The target was an HTH luxR-type domain-containing protein, or possibly one domain of it, with the sequence: MQKLARGLEDKLANCIHLQTQEEKICQILHALDELSICDKTSFFRYSPIGYVGEGVAAMQDGQLQSISYIRDDIRSLPIVKTAVEKRKTTYHEGKDIITLISSRYHRTEPLKALLVIPITVNNMTIAYLCCEFTKNSVRFSEQELDQFTIFGQSAGELFIQPQINAHPKLSPRENQVLRALANGMSTKELTSLLSLSEATVKQYIKSVLIKLDAKNRAHAVSIYLGQML

The starting design was a 90-residue minibinder: SSASKVAFSLSKFFEELKKEVRREGKKVSGTKEKEEVFEKLKKEIAKELYKILEKYYDDDDDGDENKEILQIVQEFIFLAFKFMRKVFFN

The site lay mainly on the target's C-terminal helices and adjoining loops. The binder's second helix covered target His219, Ser222 and Leu229, and the following loop met Leu181, Arg217, Ala218 and Val221. Its third helix ran from target Ala182 to Gly184 past Leu229 to a separate patch around Pro48. Every structure here was modelled, and every effect on binding was judged from a predicted interface, with nothing measured.

The first design put alanine in place of Asp59, in the binder's loop, and lysine in place of Leu70, in its third helix, and was computed to be strongly unfavorable. Asp59 had rested against target Arg217, and Leu70 against target Ala182 and Asn183. With both changed, no reliable binding arrangement emerged, and the blame could not be divided between them.

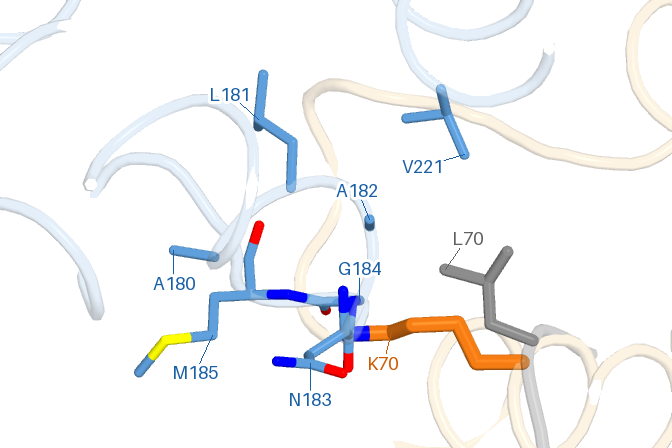
Lysine in place of Leu70, overlaid on the earlier pose near target Ala182 to Gly184, with the old side chain gray, the new one orange and the target blue. Here and below, any dashes link polar atoms that lie close in one sampled model; the text counts only contacts that most of the models share.

Glutamate in place of Arg85, late in the third helix, was predicted to be harmless. Arginine had hydrogen-bonded to target Tyr46 and the Pro48 backbone and lain against Ile49 and Tyr51, whereas glutamate only grazed target Arg45. That patch apparently contributed little, and the baseline, the best design so far, stayed unchanged.

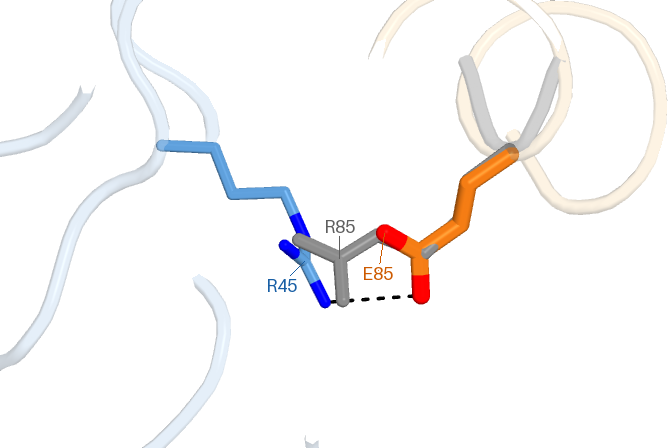
Glutamate in place of Arg85, beside target Arg45.

With valine in place of Gln74, midway along the third helix, the prediction came out level. Glutamine had only brushed target Ala182, Asn183 and Leu225. Valine found target Met124 in a shifted pose, while binder Phe81 and Arg85 left target Pro48. The mutation was not kept.

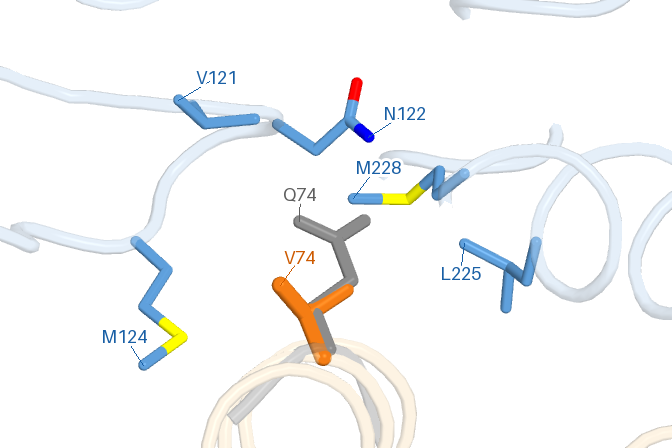
Valine in place of Gln74, with target Met124, Leu225 and Met228.

Arginine in place of Leu70 was expected to hurt badly. Where leucine had covered target Ala182 and Asn183, the complex again failed to settle into a credible pose. This mutation stood alone, suggesting that a long, positively charged side chain did not suit a spot so close against the target's backbone.

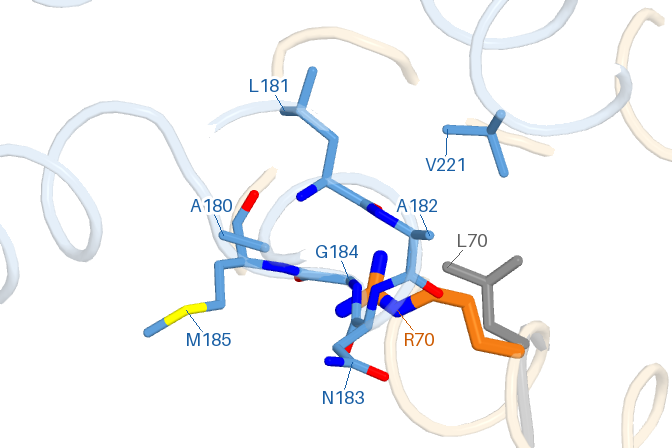
Arginine in place of Leu70, overlaid on the earlier pose near target Ala182 to Gly184.

Leucine in place of Phe89, near the binder's C-terminus, made no predicted difference. Phenylalanine had touched target Ile49, with a backbone hydrogen bond to target Arg75. Leucine had no lasting partner, and the shifted binder also lost contacts with target Pro48, another sign that this patch was dispensable.

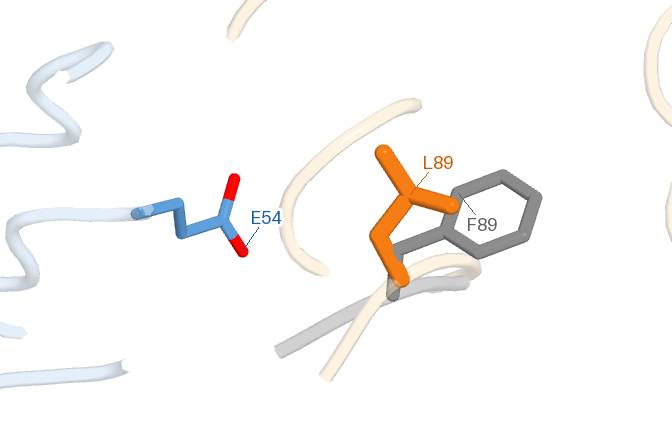
Leucine in place of Phe89, near target Glu54.

A design with lysine in place of Gln71 and asparagine in place of Gln74, both in the third helix, came out ahead in the prediction. Neither residue at position 71 held a contact, but the shorter amide of Asn74 hydrogen-bonded to the backbone of target Ala182, which glutamine had merely skimmed. The pose moved, bringing binder Tyr50 onto target Lys215 and Leu70 onto target Gly184, while Tyr57 lost its bond to target Leu181. The new bond was a plausible cause, though neither mutation was tested alone. Both entered the baseline.

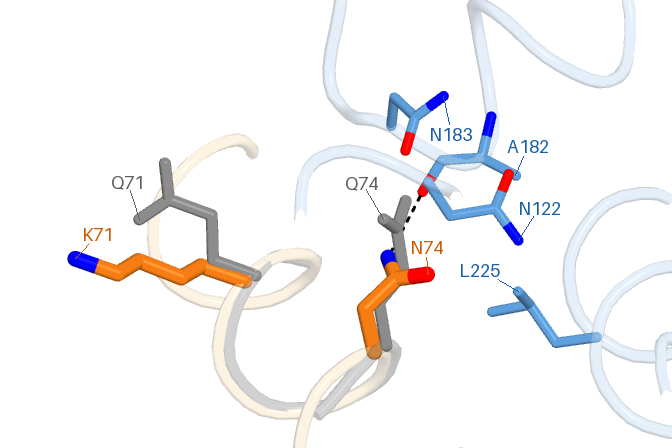
Asparagine in place of Gln74 and lysine in place of Gln71, with target Ala182, Asn183 and Leu225.

Glutamine in place of Asp59 was expected to give a weaker binder. In the new baseline, aspartate hydrogen-bonded to the backbone of target Arg217 and Ala218, at the start of a helix, where exposed NH groups suit a small acidic side chain. Glutamine kept those bonds and reached target Asn216, but the pose shifted, breaking the Asn74 bond and the new Tyr50 and Leu70 contacts. Either its length or its lack of charge could have been responsible.

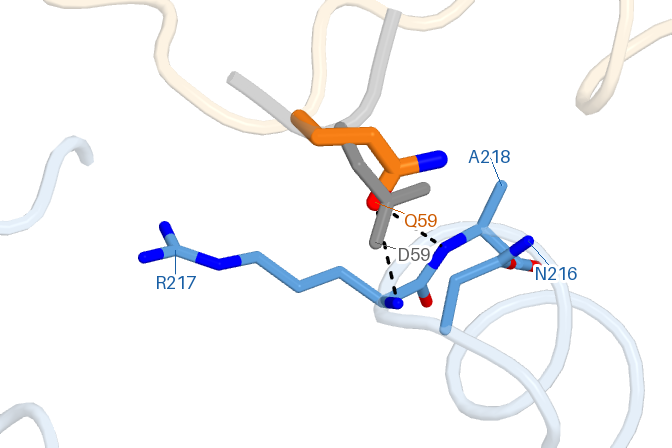
Glutamine in place of Asp59, with target Asn216, Arg217 and Ala218.

Glutamate in place of Lys12, in the binder's first helix, was computed to be neutral. Neither side chain engaged the target, so the charge reversal had little to act on.

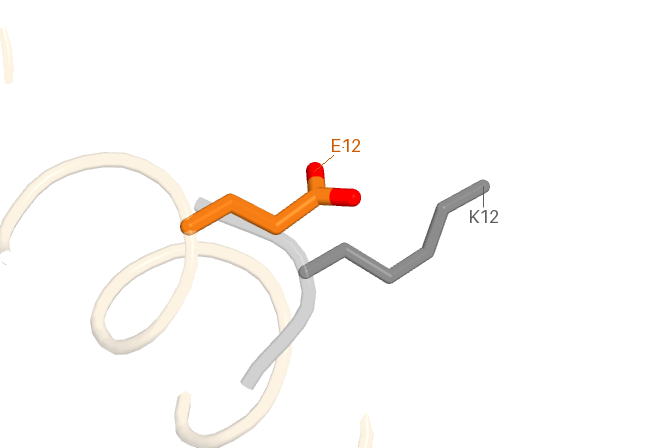
Glutamate in place of Lys12, with no target residue close enough to be drawn.

Glutamate in place of Asp59 was predicted to be harmful. Like glutamine, it kept the bonds to target Arg217 and Ala218 and touched Asn216, while binder Tyr50 left target Lys215 and Leu70 left target Gly184. Since the charge was preserved, the extra length looked like the shared problem.

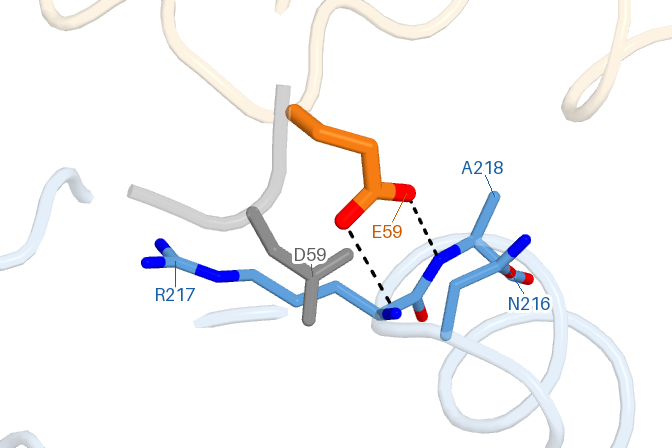
Glutamate in place of Asp59, with target Asn216, Arg217 and Ala218.

Valine in place of Ile77, in the third helix, was expected neither to help nor to hurt. Both lay against target Leu225, so the smaller branched hydrophobe seemed sufficient. Isoleucine stayed in the baseline.

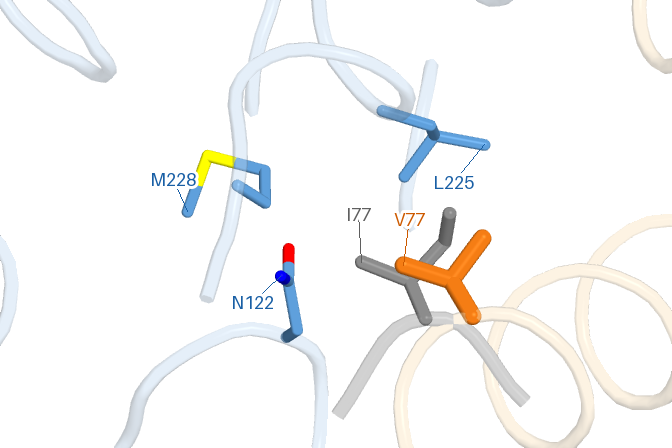
Valine in place of Ile77, with target Asn122, Leu225 and Met228.

Asparagine in place of Asp62, in the loop, together with glutamate in place of Phe78, in the third helix, left the prediction about even. Asp62 had touched target Ser186 and bonded to the Thr187 backbone, and Phe78 had nestled against target Pro48, Met124 and Ile126. Nearly all of this disappeared. Either those contacts were peripheral or the shifted pose compensated, with binder Tyr57 regaining target Leu181 and Val221.

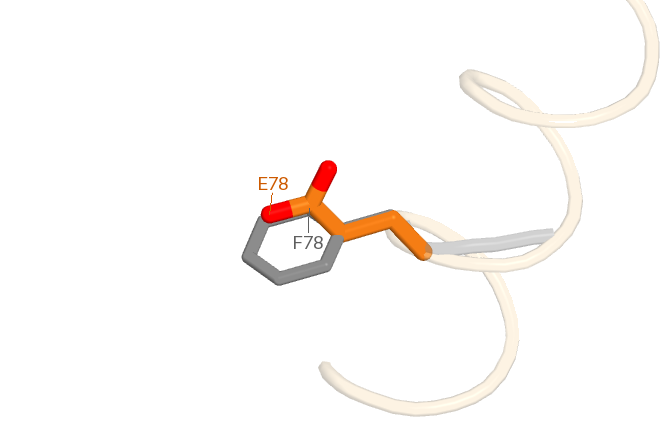
Glutamate in place of Phe78, with no target residue close enough to be drawn.

The design with arginine in place of Ile77 came out behind in the prediction. Arginine reached beyond target Leu225 to Met228 and Leu229 and bonded to the Leu225 backbone, but binder Asp59 lost its bonds to the backbone of target Arg217 and Ala218. A bulky charge among hydrophobic residues may have cost more than the extra contacts returned.

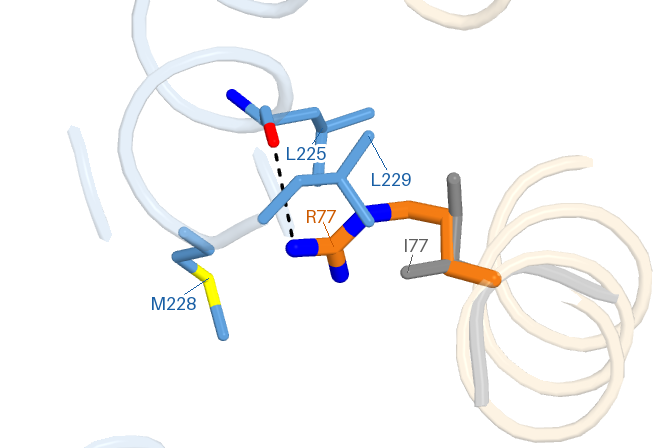
Arginine in place of Ile77, with target Leu225, Met228 and Leu229.

Methionine in place of Leu70 was computed to be favorable. Leucine had touched target Ala182 and Gly184, and methionine added Asn183 and Val221, while binder Tyr57 recovered its bond to the target Leu181 backbone. A flexible, uncharged chain probably followed this surface more closely than leucine, without the charge of lysine or arginine. Met70 joined the baseline.

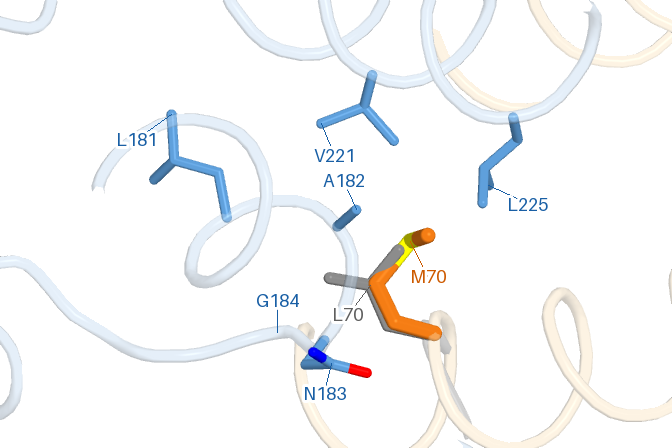
Methionine in place of Leu70, with target Ala182, Asn183, Gly184 and Val221.

Lysine in place of Phe81, in the third helix, was predicted to be helpful. Phenylalanine had lain on target Met228 and Leu229, and lysine kept only Leu229. The pose shifted so that binder Lys42, Ile45 and Ile77 also closed around that terminal leucine, although Asp59 gave up hydrogen bonds to target Arg217. Removing the ring may have made room for this arrangement. Lys81 was carried forward.

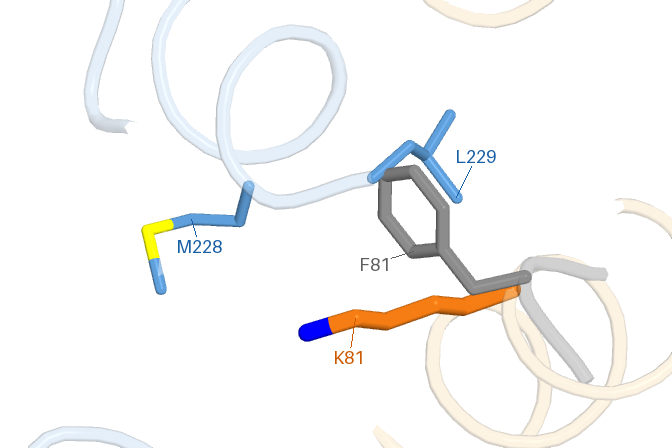
Lysine in place of Phe81, with target Met228 and Leu229.

Aspartate in place of Glu39 and histidine in place of Leu49, both in the second helix, were expected to yield a much weaker binder. Position 39 had no stable contact before or after, and histidine lost leucine's light touch on target Ser222 and Leu225. In the shifted pose, binder Tyr50 left target Lys215, Asn216 and Ala218. A polar ring at position 49 may have disturbed the helix's seating, but the two mutations could not be separated.

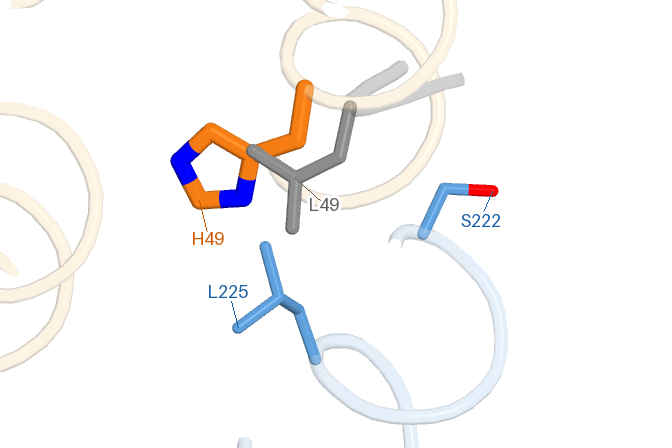
Histidine in place of Leu49, with target Ser222 and Leu225.

Glycine in place of Glu54, also in the second helix, was computed to be unfavorable. Both residues only skirted target Ala218, so direct contact explained little. Glycine tends to loosen helices, which might account for binder Tyr50 losing target Lys215 and Asn216.

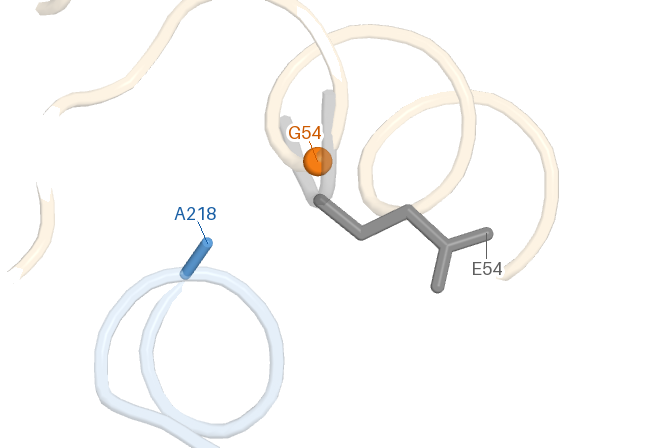
Glycine in place of Glu54, beside target Ala218.

Valine in place of Ile77, tried again on the newer baseline, was predicted to be harmless. It retained target Leu225 and Leu229 and added target Ile16. Binder Asn74 gained contacts with target Ile16 and His17 while Tyr50 lost several of its own, and the mutation was not adopted.

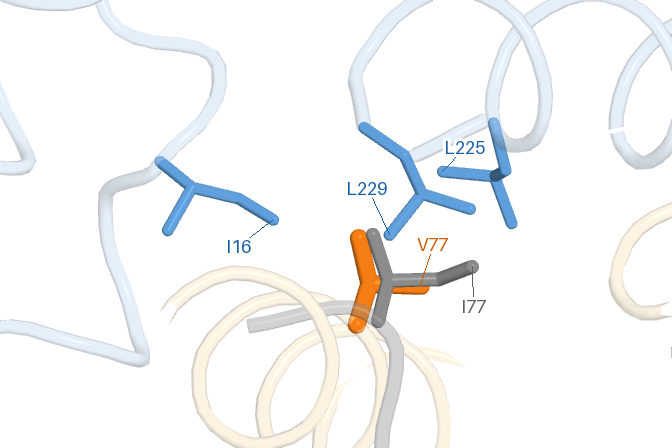
Valine in place of Ile77, with target Ile16, Leu225 and Leu229.

Histidine in place of Phe38, in the second helix, came out level in the prediction. It turned a glancing contact with target Leu229 into a hydrogen bond to that residue's backbone, but binder Glu75 also drew near the like-charged target Asp10. The baseline stood.

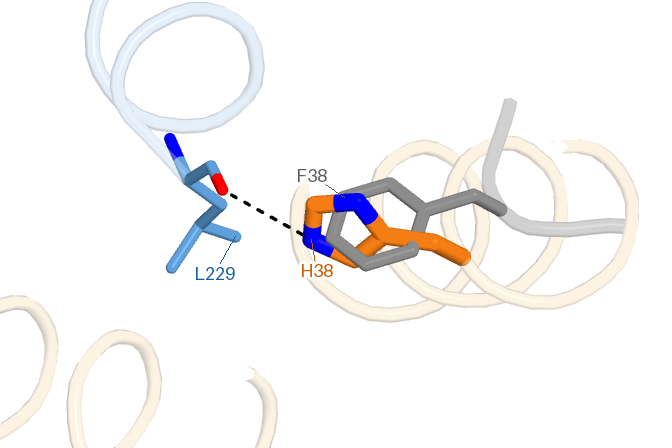
Histidine in place of Phe38, beside target Leu229.

The best design overall carried Met70, Lys71, Asn74 and Lys81. It had a confidently modelled interface and was expected to be a far stronger binder than the start: SSASKVAFSLSKFFEELKKEVRREGKKVSGTKEKEEVFEKLKKEIAKELYKILEKYYDDDDDGDENKEIMKIVNEFIFLAKKFMRKVFFN

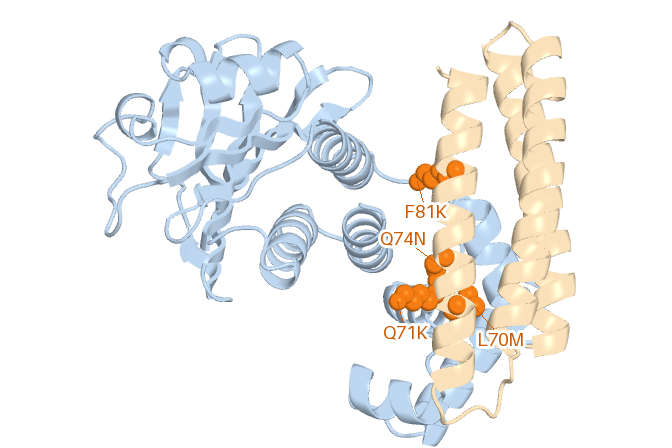
The final complex, with the target pale blue, the binder pale orange and the side chains that differ from the start as orange spheres.

The predictions favored a binder that gripped three neighboring parts of the target. At target Ala182 to Gly184, they favored a flexible, uncharged side chain at binder position 70, with methionine ahead of leucine. Beside it, Asn74, introduced along with Lys71, bonded to the target's backbone, and Lys67 formed a salt bridge with target Glu189. At target Lys215 to Ser222, they favored the short aspartate at position 59. Tyr50 and Tyr57 supplied aromatic packing and hydrogen bonds in that region, though neither was mutated. At target Leu225 and Leu229, they favored isoleucine or valine at position 77 and lysine over phenylalanine at position 81, with Lys42 and Ile45 completing the enclosure.

The predictions argued against positive charge at positions 70 and 77, longer side chains at 59, glycine at 54, and the pairing of Asp39 with His49. Contacts around target Pro48 appeared expendable, and added contacts alone did not ensure better predicted binding.